# Minibinder design review: a cystatin domain-containing protein from Esox lucius

Target, a cystatin domain-containing protein from Esox lucius: MILDWKIAVSLLVMISNMLCAAQPGAPHDANMHDHDVQEALRYAVFEHNKETNDNYRLLVKVVKAQKQVVSGTLYIFTVKMVKAGCNIGDQNTICRILGSSVIAEPYLCTFDVWTQPWLNKIDFKSECKE

Starting binder: SKEKMIEILEELEKKVDEMSFDDLRLALQQDYDDEEVSLALAKVANAFDIVDQQAKEQGFSEEEQREAYKEILREFKEIIKQ

Modelled complex:
């Protein structure tokens, strides 16, 4: 098949214009009713607690939940967290329902959870303003 | 607003055996106009997540998980009434 120059230029222009569309889509709102969204959120909170490894960190509010199609799925959570009045690893039965009121003001975090299920791969990244 | 918190926890306790675990968690994540109520529900949700992790690690049955949820709701109601 012989490719005409005008056809080739037209295809190149269309490809160039679609590079913005071929990029990962912009993040969009995640549906909190979806099991995968809830599982990603639980994973993020669990990983955050492993990173801090001191007072138990409680999820108090999901300010924003987003999904993005990448190579896999990227979940982006903007959340309010608090420090509980009990330490991770304490054996006192869920610290008597996660303790007395915590001392510090709530702090904001962004949690990124990137899943590639066909690779059994989950990556976690957090950024918090304490 | 203590009365509202206790009312919500009582309704949840009655339905723990009927609702899926995902639906129970969604119920705890609803926004209420009362910040005290919302924080209380968040604490229960976090306690349920700890129970779920313990169940996974220790091999609790679904029935044992649901009994633990009910115990959490009962204990928290007692703390609130205090």
């Amino acid at each position: 098949m012989i490719l005409d120059w005008k056809i080739a230029v037209s295809l190149l222009v269309m490809i160039s214009n679609m590079l913005c569309a071929a990029q990962p889509g912009a993040p969009h709102d995640a549906n909190m009713h979806d099991h995968d969204v809830q599982e990603a959120l639980r994973y993020a909170v669990f990983e955050h607690n492993k990173e801090t490894n001191d007072n138990y960190r409680l999820l108090v509010k999901v300010v924003k939940a987003q999904k993005q199609v990448v190579s896999g799925t990227l979940y982006i959570f903007t959340v309010k967290m608090v420090k509980a009045g009990c330490n991770i690893g304490d054996q006192n039965t869920i610290c008597r329902i996660l303790g007395s009121s915590v001392i510090a003001e709530p702090y904001l975090c962004t949690f990124d959870v990137w899943t590639q299920p066909w690779l059994n791969k989950i990556d976690f990244k957090s950024e918090c303003k304490e | 607003s203590k009365e509202k918190m206790i009312e919500i926890l009582e309704e949840l306790e009655k339905k723990v055996d009927e609702m899926s675990f995902d639906d129970l968690r969604l119920a705890l994540q609803q926004d209420y106009d009362d910040e005290e109520v919302s924080l209380a529900l968040a604490k229960v949700a976090n306690a349920f997540d700890i129970v779920d992790q313990q169940a996974k690690e220790q091999g609790f049955s679904e029935e044992e998980q649901r009994e633990a949820y009910k115990e959490i709701l009962r204990e928290f109601k007692e703390i609130i009434k205090q």

All structures and outcomes here are computed, so even plausible effects on binding remain unmeasured predictions.

## 1. E75D

The E75D mutant scores level with the starting design, which remains the current lead. In binder helix 4, E75 forms a salt bridge with the target's R96 and rests against I97. The shorter aspartate loses the bridge and only grazes target T93 and I97, suggesting that this charge pair is dispensable.

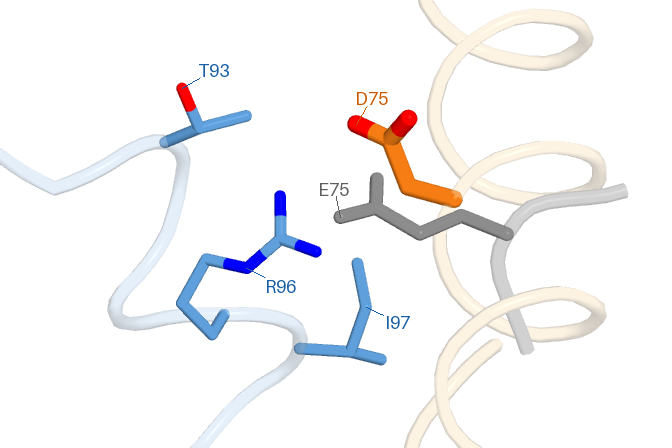
E75D beside target T93, R96 and I97, with the old side chain gray, the new one orange and target residues blue. Only one of the repeated predictions is pictured each time, with dashes for its possible hydrogen bonds; a bond that most other predictions lack is treated as absent in the text.

## 2. I79F

I79F, also in helix 4, makes no appreciable difference and is not kept. The isoleucine lies against target I97, whereas the ring meets G99. Binder K43 gains contacts with target L98 and the S100 backbone, while binder A47, I50 and E75 each lose a partner. These changes may roughly cancel.

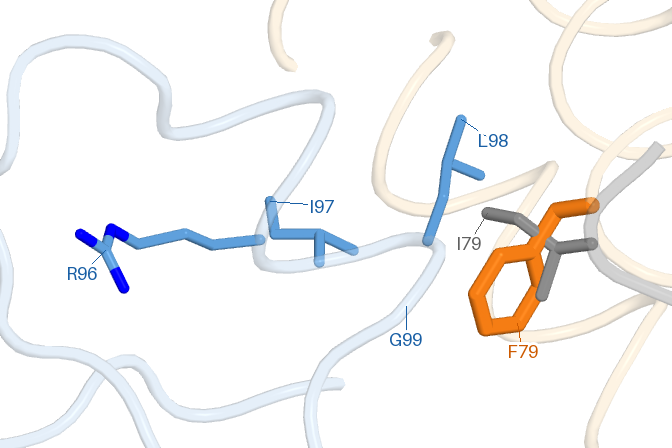
I79F with target R96, I97, L98 and G99.

## 3. E75F

With E75F, the design scores far below the current lead. Phenylalanine trades the target's R96 and I97 for L98. Binder N46 loses its hydrogen bond to the target L59 backbone, and binder I50 separates from target Y56 and L98. Since aspartate gives up the salt bridge harmlessly, the likelier cause is a bulky ring unsettling helix 3.

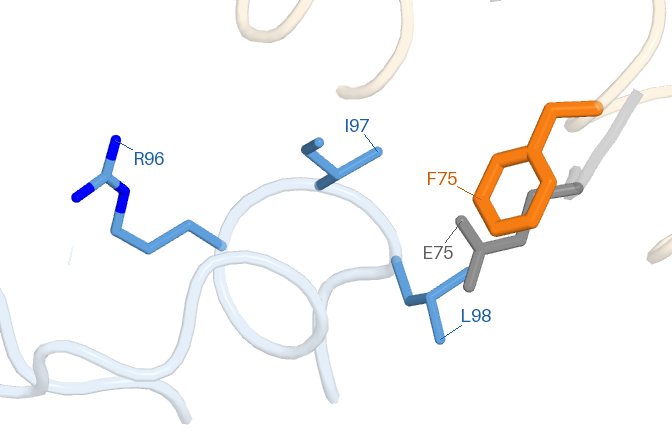
E75F with target R96, I97 and L98.

## 4. D49E

D49E scores below the current lead. This helix 3 residue touches target R42 in both forms, and the longer glutamate adds a salt bridge to it. The contacts do not explain the decline, but they show that an extra charge pair need not improve a design.

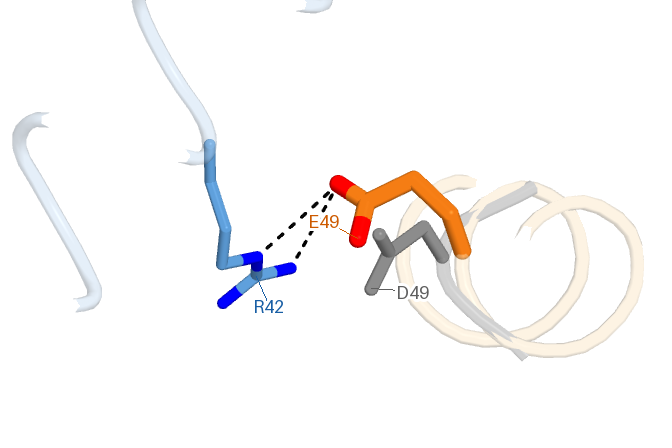
D49E beside target R42.

## 5. L26K

The L26K mutant falls below the current lead. From helix 2, the leucine covers M32 and H33 in a target loop. Lysine keeps only H33, and binder I50 also loses target L98. A charged tip is probably a poor substitute for leucine beside the nonpolar methionine.

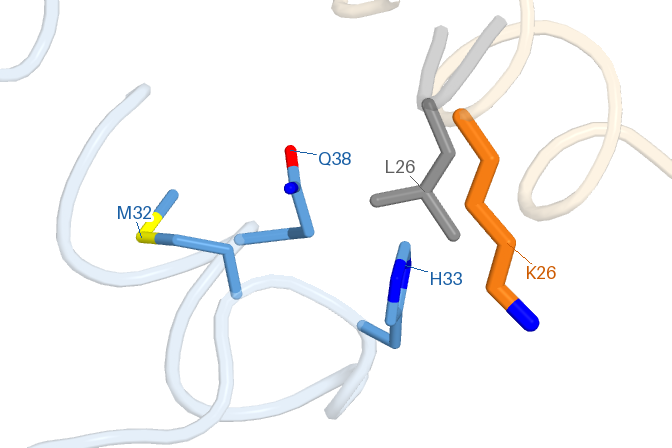
L26K with target M32, H33 and Q38.

## 6. L41M

L41M scores above the current lead and takes its place. Neither side chain at this helix 3 position makes a lasting contact with the target, so the contacts leave the gain unexplained. The flexible methionine might help the binder's own helices fit together.

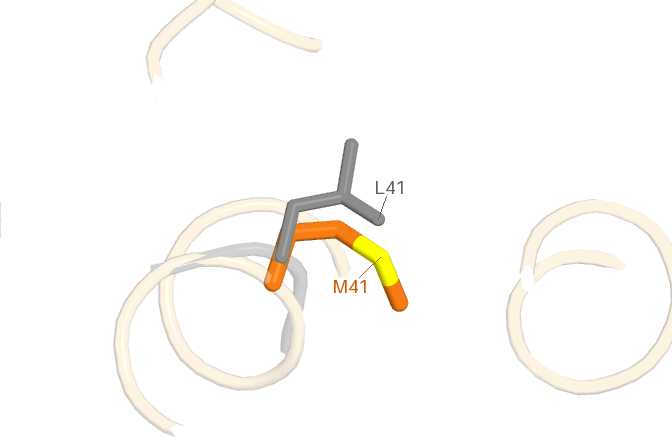
L41M, with no target residue near enough to be drawn.

## 7. I79T

I79T ties with the current lead, which keeps L41M alone. The isoleucine now lies against target R96 and I97, and the smaller, polar threonine holds neither. With both a larger and a smaller replacement tolerated, this end of helix 4 seems to contribute little.

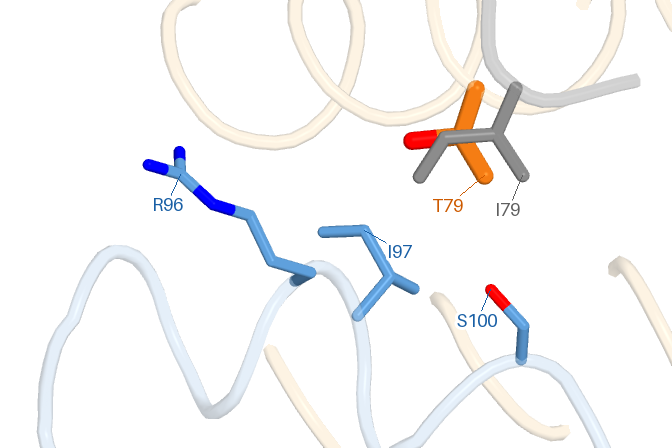
I79T with target R96, I97 and S100.

## 8. N46F

The N46F mutant scores above the current lead and is carried forward with L41M. In helix 3, the asparagine touches target L58 and L98 and hydrogen-bonds to the L59 backbone. Phenylalanine gives up that bond, keeps both leucines and also reaches target N49 and Y56. Filling this largely hydrophobic patch plausibly outweighs the lost bond.

Neighbouring contacts shift too. Binder I50 moves from target Y56 to target F46, and binder Q53 gains a hydrogen bond to target R42. Binder R25 no longer sits close to that like charge, although binder K56 now does.

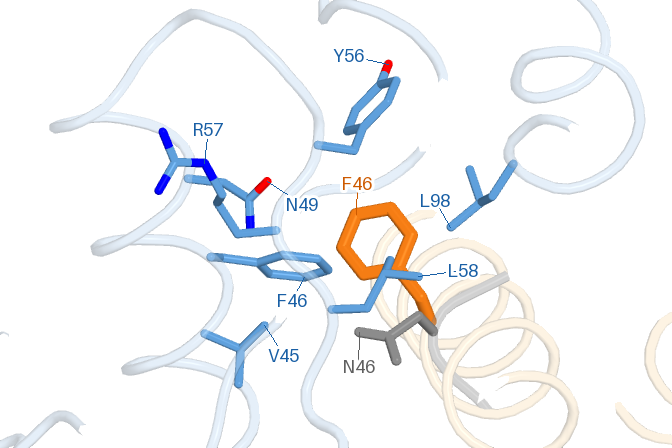
N46F with target F46, N49, Y56, L58 and L98.

## 9. K43S

K43S puts the design below the current lead. The helix 3 lysine lies along target L98 and hydrogen-bonds to the G99 backbone, while serine merely brushes L58, I97 and L98. Binder F46 also loses target L98. Lysine's length probably matters, supplying both a nonpolar stem and an amine that reaches the loop backbone.

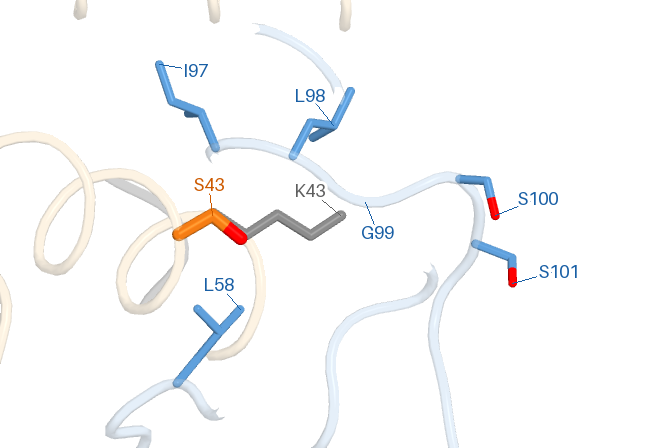
K43S with target L58, I97, L98 and G99.

## 10. L26E

L26E scores below the current lead. Glutamate retains leucine's contacts with target M32 and H33 and adds a hydrogen bond to H33, as does binder D23. The added bonds would not suggest a decline. As with lysine, the cost may lie in stripping water from a charged group at a site suited to a nonpolar one.

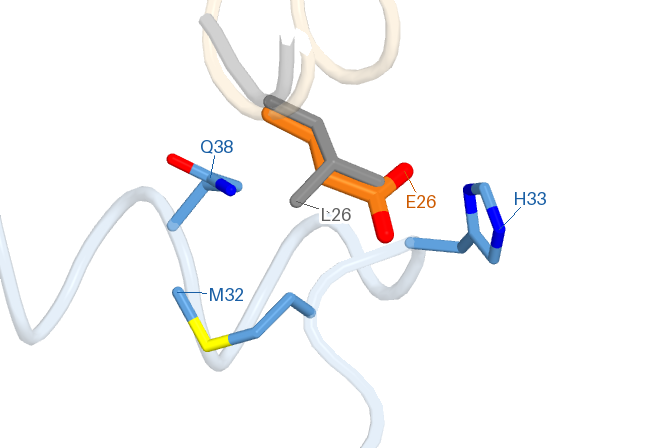
L26E with target M32, H33 and Q38.

## 11. D52Y

With D52Y, the design rises above the current lead, and the mutation joins L41M and N46F. The helix 3 aspartate touches only target R42. Tyrosine keeps that contact and hydrogen-bonds to E39 on the same target helix. A ring suits arginine's flat, charged end, and removing an acid near E39 may also help.

Around target R42, binder F21 gains a contact, D49 forms a salt bridge and the like-charged K56 is no longer close. These changes may share in the gain, despite lost hydrogen bonds from binder Q29 and Q53.

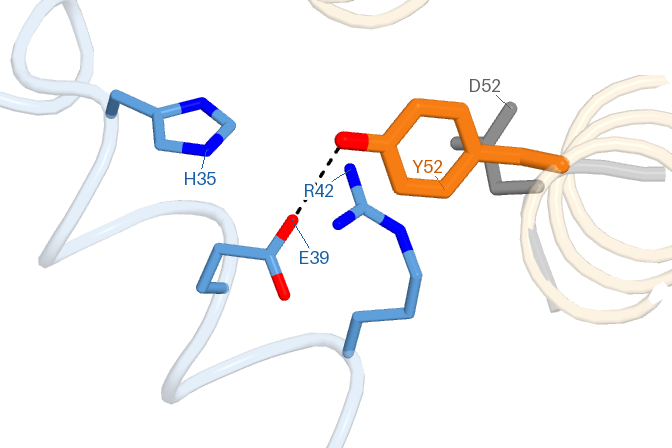
D52Y with target H35, E39 and R42.

## 12. K43Y

The K43Y mutant scores far below the current lead. Tyrosine abandons target L98 and the G99 backbone for L58, A84 and I94. Binder L39 loses target V102, and binder F46 parts from the target's own F46. Both replacements at 43 forfeit the backbone bond, and the ring may additionally displace helix 3.

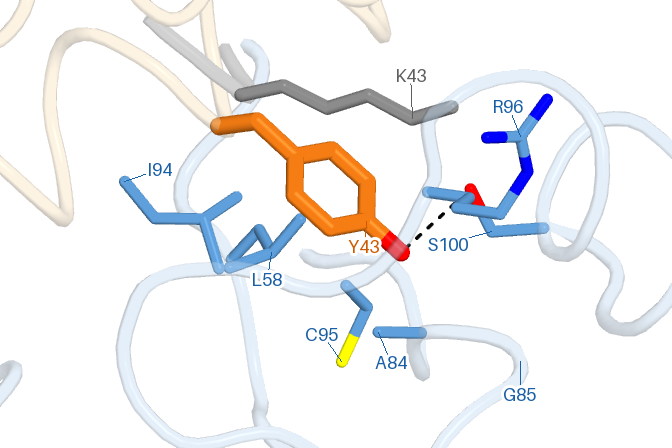
K43Y with target L58, A84 and I94.

## 13. F76E

F76E scores on a par with the current lead and is not adopted. The helix 4 phenylalanine rests on target I97, which glutamate hardly reaches. Like the mutations at 79, this suggests that contact with I97 is peripheral.

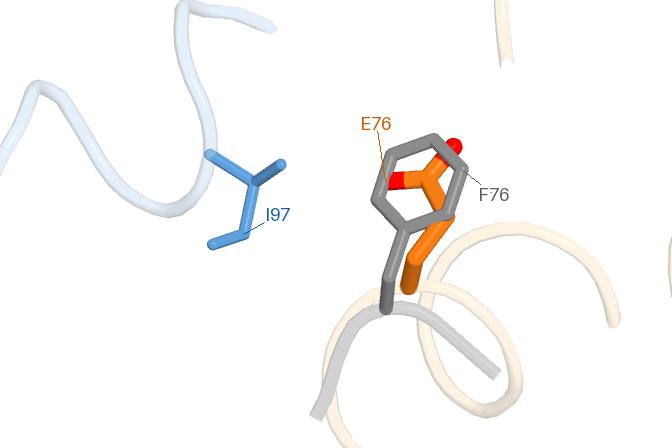
F76E beside target I97.

## 14. L26M

L26M matches the current lead, so leucine stays. Both side chains meet target M32, H33 and Q38. Methionine is uncharged and similar in size, which fits the idea that this site favors nonpolar character over one exact shape.

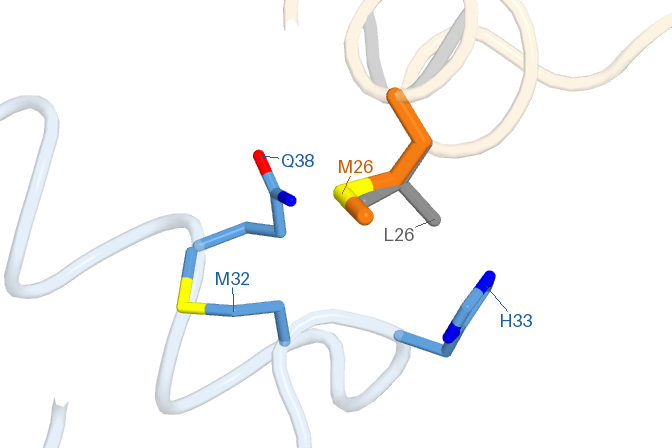
L26M with target M32, H33 and Q38.

## 15. L26K

L26K, now made alongside the three retained mutations, again scores below the current lead. Lysine keeps target H33 but loses M32 and Q38, and a regained hydrogen bond from binder Q29 to target Q38 does not make up the difference. The repeat strengthens the case against charge here.

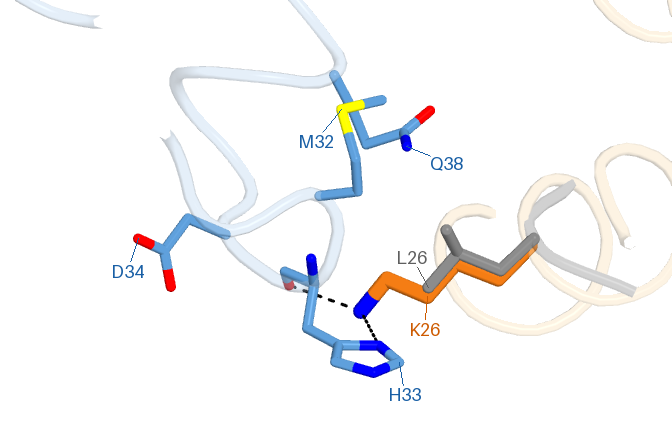
L26K with target M32, H33, D34 and Q38.

## 16. R25F

The R25F mutant lands below the current lead. In helix 2, the arginine only skims target Q38, R42 and L59, whereas phenylalanine settles against R42 and L59. However, binder L26 loses target Q38, and binder F46 loses target F46 and N49. The ring appears to gain local contact at the expense of more useful packing elsewhere.

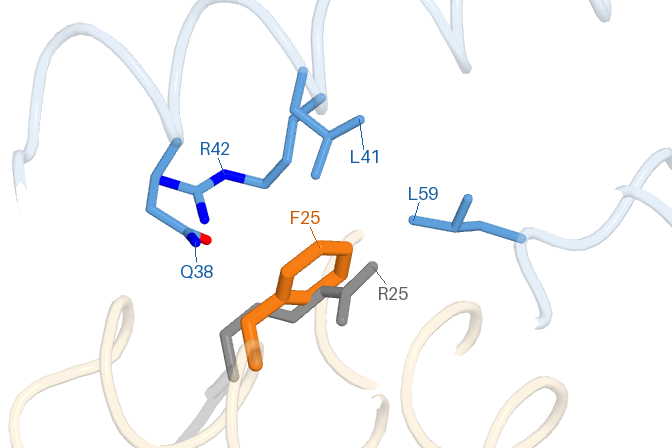
R25F with target Q38, L41, R42 and L59.

## What this target wants from a binder

The best design combines L41M, N46F and D52Y. It scores far above the start, and its interface is predicted with confidence.

Final binder: SKEKMIEILEELEKKVDEMSFDDLRLALQQDYDDEEVSLAMAKVAFAFDIVYQQAKEQGFSEEEQREAYKEILREFKEIIKQ

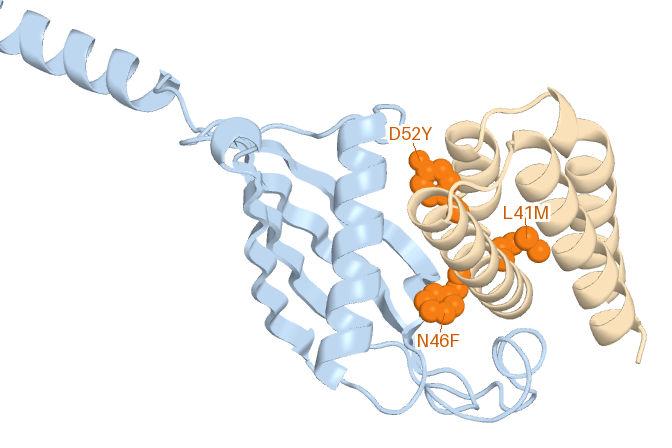
The final complex, with the target pale blue, the binder pale orange and side chains that differ from the start shown as orange spheres.

The predictions favor an interface built on binder helix 3. Position 46 suits an aromatic ring against target F46, N49, Y56, L58 and L98, with binder I50 alongside. Position 43 favors lysine, which spans target L98 and reaches the G99 backbone. Tyrosine at 52 engages target E39 and R42, flanked by salt bridges from binder D49 to target R42 and binder K56 to target E39. Methionine is preferred to leucine at 41, for reasons the contacts do not reveal.

On helix 2, position 26 favors a nonpolar side chain, leucine or methionine, against target M32, H33 and Q38. Helix 4 is more forgiving, tolerating single mutations that weaken its contacts with target R96 and I97.

The predictions disfavor charge at binder position 26, serine at 43, glutamate at 49, and the aromatic replacements tried at 25, 43 and 75. Those rings all make new contacts while helix 3 loses others, so a mutation is best judged across the whole interface.